A surface that mixes exposed aromatic rings with acidic side chains poses a double problem: a binder must cover the nonpolar groups without stranding carboxylates away from water or a polar partner. The site considered here, on a Vibrionaceae HicB-like antitoxin domain-containing protein, had this mixed character, and the binder was a nanobody (VHH). Every structure and binding outcome below was predicted, and none was measured.

Target sequence: MIYWTEIEEPYKGFTIYIDENPDAYRGGFEFCISNGTTILEQGLTADLESAFSTAQKWVDDYLIIPQFD

Starting nanobody: EVQLVESGGGLVQPGGSLRLSCAASGRTSLTYAMGWFRQAPGQEREFVALISIFTGRTDYSDSAKGRFTISRDNAKNTVYLQMNSLKPEDTGVYFCAAAALIGGSTVYWGQGTQVTVSS

In silico complex, binder last:
């Protein structure tokens, strides 16, 4: 039950991972965005909903902007 | 510290319909998924349906696809399971479950509601 024991959300061909900030004093949530082989971006937000929306916006912007390998 | 209360179970004839409800309370802002499991006597609890709270993405077991629909009312912190074309093998206790990021990923369970499909 992968969806019940961790946040691993598919979004437009990417996977968004979300967990609590490892630094418990600072709180908040960490998101990571993967293309299946590489973590392309990560960041921190104050609340869980923002972690989802911020990660999705990053993916949306990434898909619009020309990519170089 | 998420509490879940199910309702809507009952006795129904084969081919009938039921709508289950699950109301969540407590720290619901940290809940990222809700859904339904069921357990028939002598069987292990099995997944039925889920909805991702912040994305709305849904997923279903093979036995539920095409007959059951999970939905959510954001204003009420409530999820629903619409069960159509019910069969005797759908008989069991239906449990609401919620996954929340409270000290890591934690699953909370409701008390269960009995669904009986019989002639």

Residues were numbered sequentially along each chain, not by an antibody scheme. Each round edited the parent sequence, meaning the best design up to that point, and was compared with it. The starting nanobody could not be placed reliably on the target.

## Round 1: A97K and A99V

The CDR3 edits A97K and A99V were predicted to be deleterious. Both enlarged small side chains and one added a charge, but neither design had a reliable binding mode, so contacts could not explain the decline.

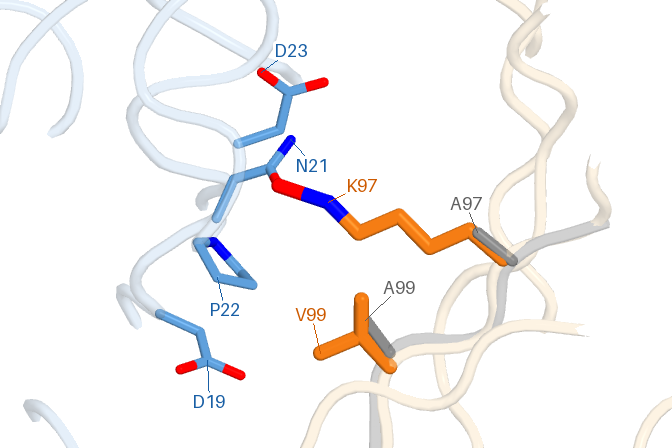
A97K and A99V near target D19, N21, P22 and D23, with the old binder laid onto the new pose, old side chains in gray, new ones in orange and target residues in blue. Throughout, dashed lines are the polar contacts of just the one model drawn; the text counts only contacts that most of the models share.

## Round 2: L30G and S105P

L30G in CDR1 with S105P in CDR3 made the nanobody less likely to bind, by the model. Glycine generally loosens a loop and proline constrains it, but placement remained too uncertain to assign a cause.

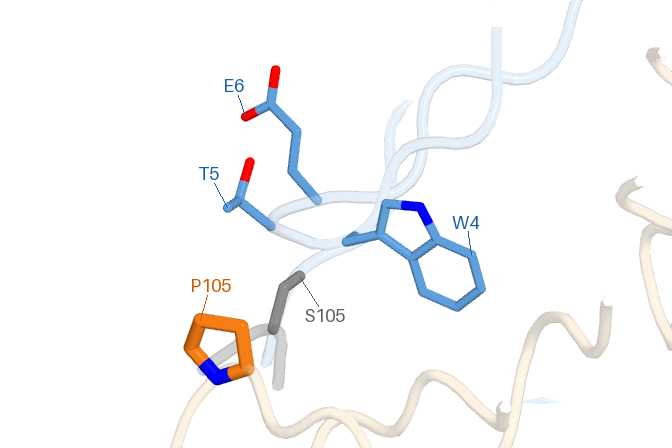
S105P beside target W4, T5 and E6.

## Round 3: A33R and A99P

A33R in CDR1 and A99P in CDR3 were together predicted to be deleterious. Introducing a long cation and a rigid backbone produced no dependable interface to interpret.

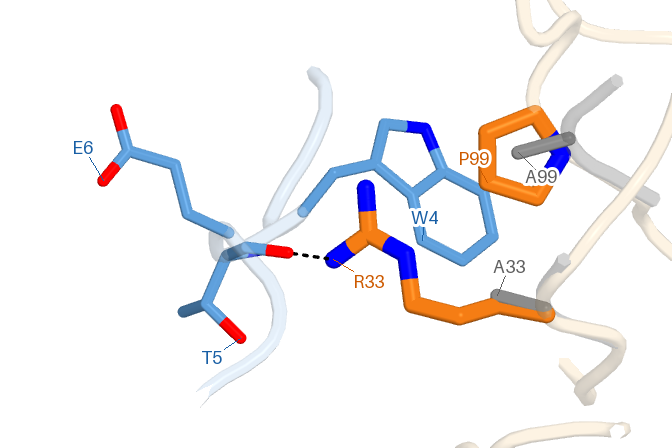
A33R and A99P near target W4, T5 and E6, with the old binder superimposed on the new pose.

## Round 4: F54V and G104S

With F54V in CDR2 and G104S in CDR3, binding was less likely, by the model. The variant gave up an aromatic ring and a flexible glycine, and its position on the target stayed unresolved. The starting nanobody remained the parent sequence.

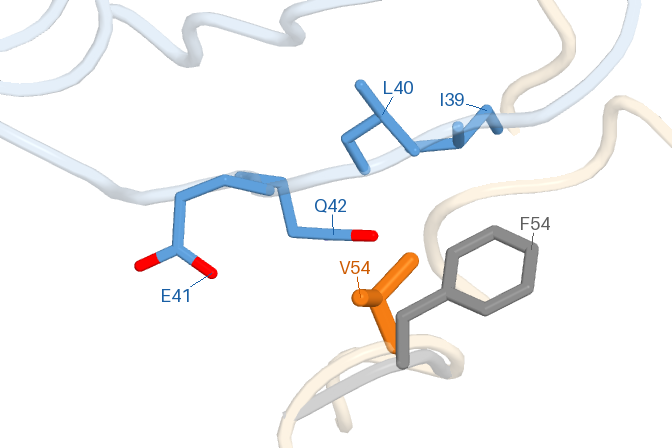
F54V near target I39, L40, E41 and Q42, with the old binder superimposed on the new pose.

## Round 5: Y32W and S105N

Y32W in CDR1 and S105N in CDR3 were predicted to be strongly beneficial. A defined interface appeared, with binder W32 against target W4, E6, I7 and F52, and binder N105 against target T5 and E6. The larger indole plausibly helped by bridging nonpolar groups from a loop, a strand and a helix, although the two edits were not separated. Both entered the parent sequence.

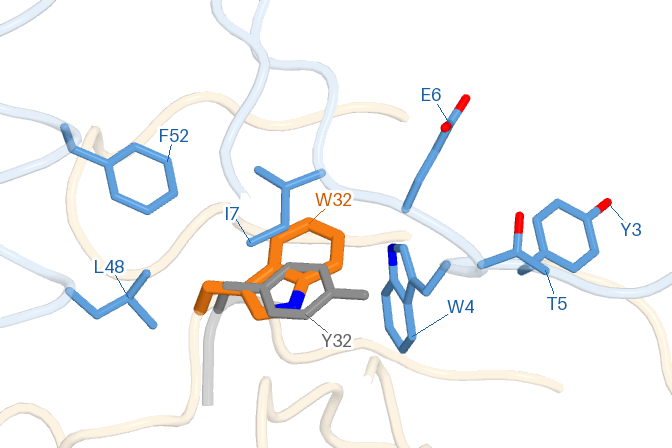
Y32W among target Y3, W4, T5, E6, I7, L48 and F52.

## Round 6: G35R, A97V and A99F

G35R in CDR1, with A97V and A99F in CDR3, left the design far less likely to bind, by the model. Both binder alanines had rested against target W4, which G35 only grazed. After all three were enlarged, the binding mode was no longer reliable, suggesting that the small residues had left necessary room for the indole.

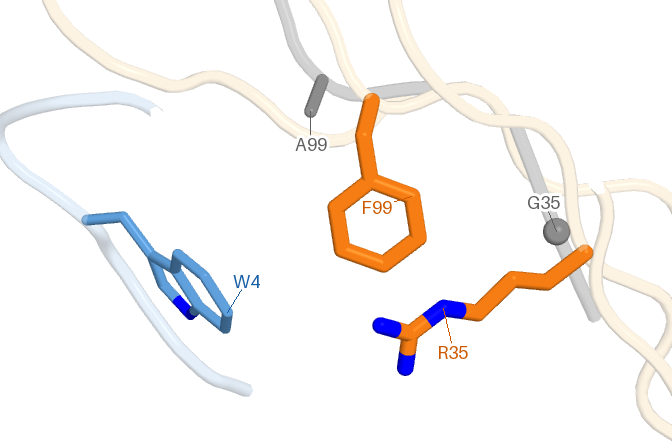
A99F and G35R around target W4.

## Round 7: A97G and V107I

The CDR3 pair A97G and V107I was predicted to be deleterious. Binder G97 kept little of alanine's contact with target W4, whereas I107 lay against it as valine had. Binder N105 gained a hydrogen bond to the target T5 backbone, which apparently did not offset the other changes.

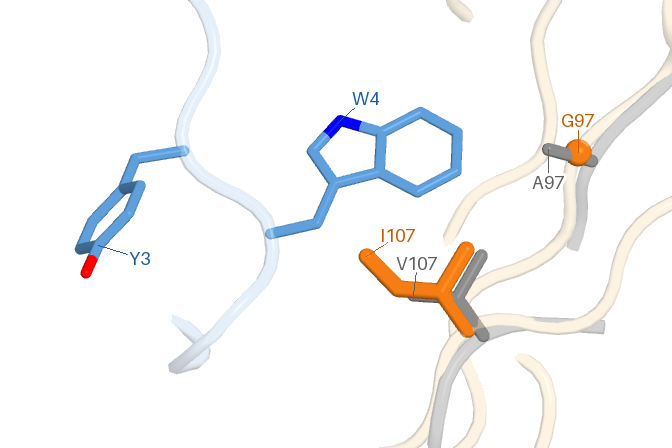
V107I and A97G beside target Y3 and W4.

## Round 8: S29G, L30F and G103N

S29G and L30F in CDR1, plus G103N in CDR3, lowered the modelled likelihood of binding. Binder L30 had reached target F29 and L48, but F30 met only F29, so the flat ring may have fitted less well than branched leucine. Binder position 29 still brushed L48, and position 103 kept its backbone hydrogen bond to target E20. New packing of binder R45 on target M1, and a hydrogen bond from binder N105 to the target W4 backbone, did not rescue the variant.

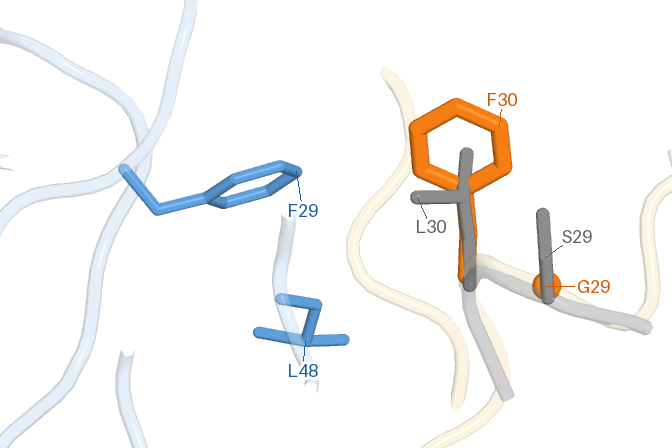
L30F and S29G beside target F29 and L48.

## Round 9: G103R and V107I

Combining G103R and V107I in CDR3 was predicted to be deleterious. Binder position 103 still bonded to target E20 through its backbone, and position 107 still leaned on target W4. These unchanged contacts did not explain the result.

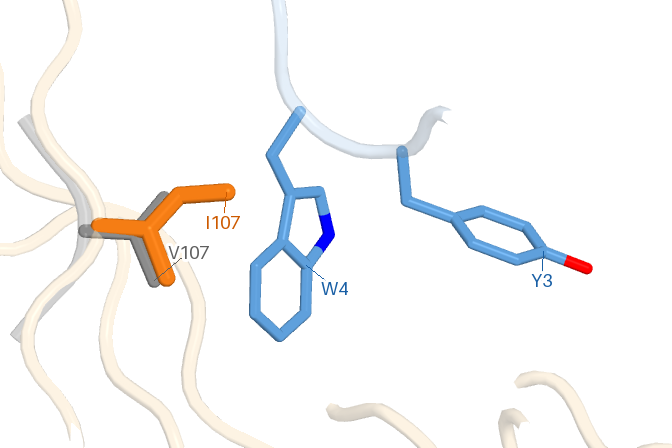
V107I beside target Y3 and W4.

## Round 10: L50M and G103R

L50M in CDR2 with G103R in CDR3 made the design more likely to bind, by the model, and both were carried forward. Binder M50 contacted target W4 as leucine had, and R103 preserved the backbone hydrogen bond to target E20. Flexible methionine may have adapted better to the indole, and arginine may have suited the acidic surroundings. Neither edit was tested alone, however, and G103R had also been part of the unfavorable pair in round 9.

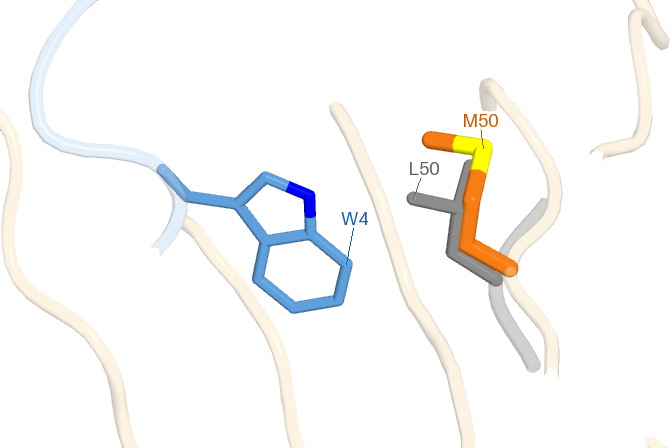
L50M beside target W4.

## Round 11: S52G, A97G and V107I

S52G in CDR2, with A97G and V107I in CDR3, was predicted to be neutral, and the parent sequence was retained. Binder position 52 lost its hydrogen bond to target E9, position 97 largely withdrew from target W4, and I107 stayed against that ring. The serine's bond thus seemed dispensable, though opposing effects could have cancelled.

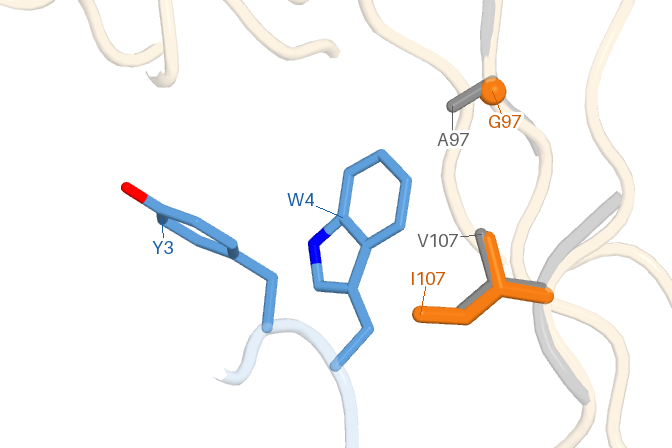
V107I and A97G near target Y3 and W4.

## Round 12: F54L and R57K

The CDR2 edits F54L and R57K were predicted to be strongly deleterious. Binder F54 had covered target L48, E49 and F52 on the helix, while R57 had formed a salt bridge with target E9 and rested on P10. The variant could not be placed reliably. Because hydrophobic character and charge were both conserved, the shape of the ring, the guanidinium group or both probably mattered.

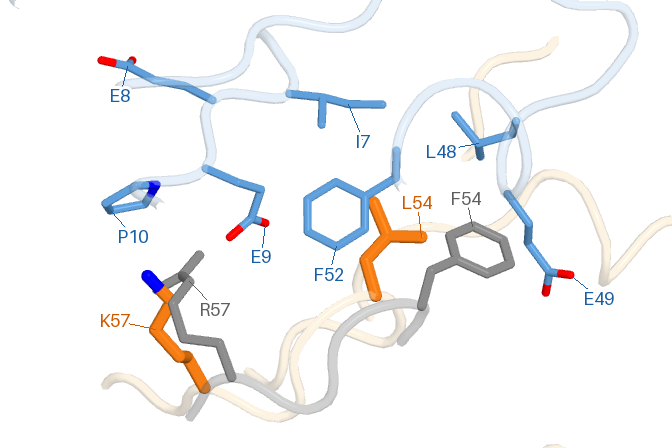
F54L and R57K near target E9, P10, L48, E49 and F52.

## Round 13: G35S and R57G

After G35S in CDR1 and R57G in CDR2, binding was far less likely, by the model. No dependable interface remained. R57G removed the side chain that engaged target E9 and P10, and G35S added bulk near target W4. Either could have been responsible, since both positions had figured in earlier large declines.

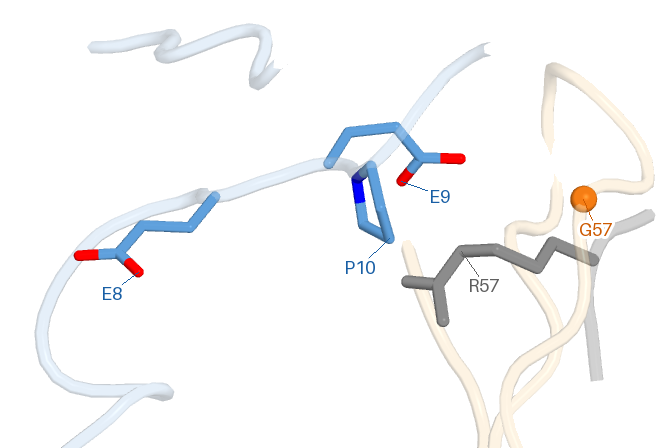
R57G beside target E8, E9 and P10.

## Round 14: T31V, S52G and A97G

T31V, S52G and A97G, one in each CDR, were predicted to be beneficial and joined the parent sequence. Contacts did not account for the gain: binder position 31 had no stable target partner before or after, G52 lost the hydrogen bond to target E9, and G97 only skimmed target W4. Round 11 had shared both glycine edits, so the difference lay in adding T31V, keeping V107 or both.

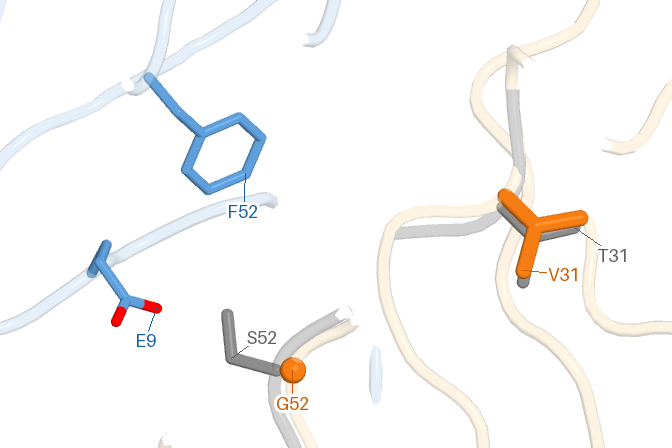
S52G and T31V with target E9 and F52.

## Round 15: L101I, R103K and G104S

The CDR3 edits L101I, R103K and G104S gave a design less likely to bind, by the model. Binder I101 kept leucine's contacts with target D19, E20, F29 and L48 and added I7, while S104 retained the backbone hydrogen bond to E20. However, K103 lost its own backbone bond to E20, and binder L30 no longer packed against F29. These losses may have outweighed the added contact.

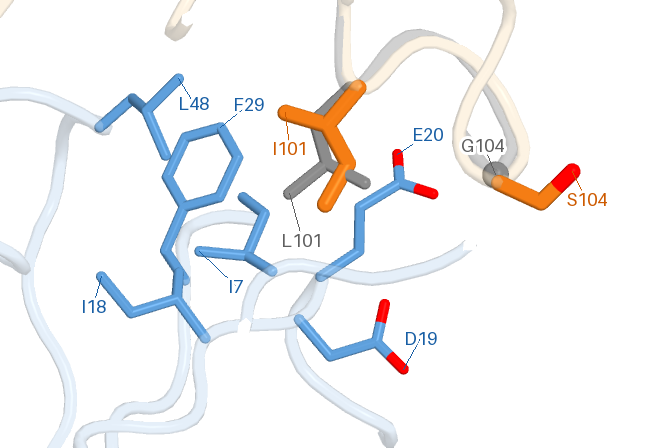
L101I and G104S among target I7, I18, D19, E20, F29 and L48.

## Round 16: F54W, G97A and N105K

F54W in CDR2, with G97A and N105K in CDR3, was predicted to be strongly deleterious. Binder F54 had lain on the target helix, G97 had grazed target W4 and N105 had contacted target T5, whereas the variant had no reliable placement. Alanine at 97 had been compatible with earlier interfaces, making the larger ring at 54 or the lysine at 105 the likelier cause.

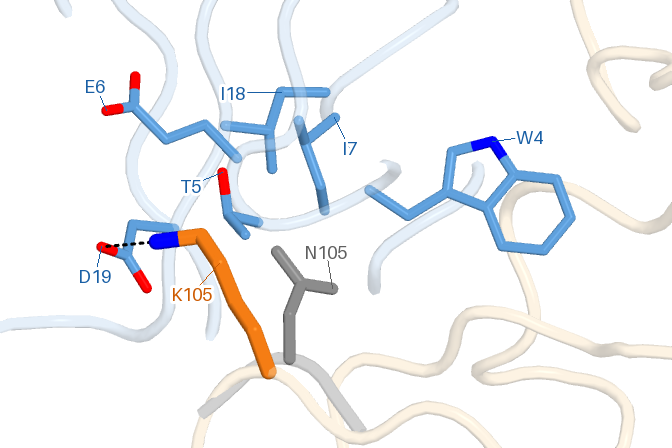
N105K near target W4, T5, E6, I7, I18 and D19.

## The resulting design

The best design overall came from round 14 and was far more likely to bind than the start, by the model, with a confidently predicted interface. It carried T31V, Y32W, L50M, S52G, A97G, G103R and S105N.

Final nanobody: EVQLVESGGGLVQPGGSLRLSCAASGRTSLVWAMGWFRQAPGQEREFVAMIGIFTGRTDYSDSAKGRFTISRDNAKNTVYLQMNSLKPEDTGVYFCGAAALIRGNTVYWGQGTQVTVSS

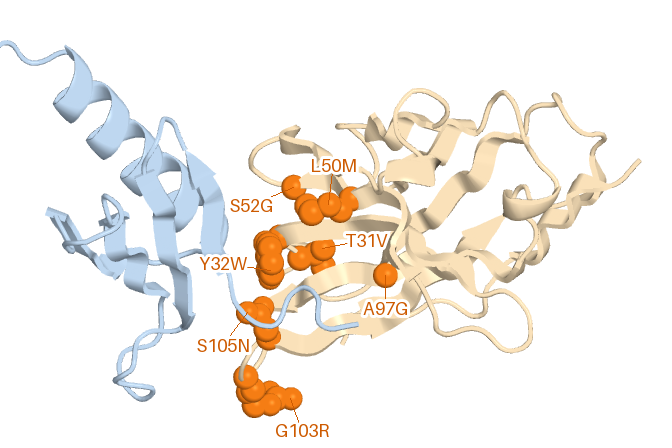
The whole final complex, with the target in pale blue, the binder in pale orange and side chains that differ from the start as orange spheres.

## What the predictions favored

The predictions favored a roomy, nonpolar enclosure for target W4, formed by binder W32, A33, A99, V107 and framework F37, with F37 and F47 also covering target Y3. Tryptophan at binder position 32, introduced with asparagine at 105 against target T5, accompanied the largest gain. Small residues were favored at binder positions 35, 97 and 99.

Elsewhere, the preferred binder placed phenylalanine at 54 against the target helix, and leucines at 30 and 101 against target F29. It met target E9 with a hydrogen bond from T55 and a salt bridge from R57, and target E20 with the backbone of positions 103 and 104.

The predictions argued against crowding target W4, replacing binder F54 or R57 even with similar residues, and introducing V107I, which never featured in an improvement. Because edits always came in groups, these preferences rested on combinations rather than on isolated substitutions.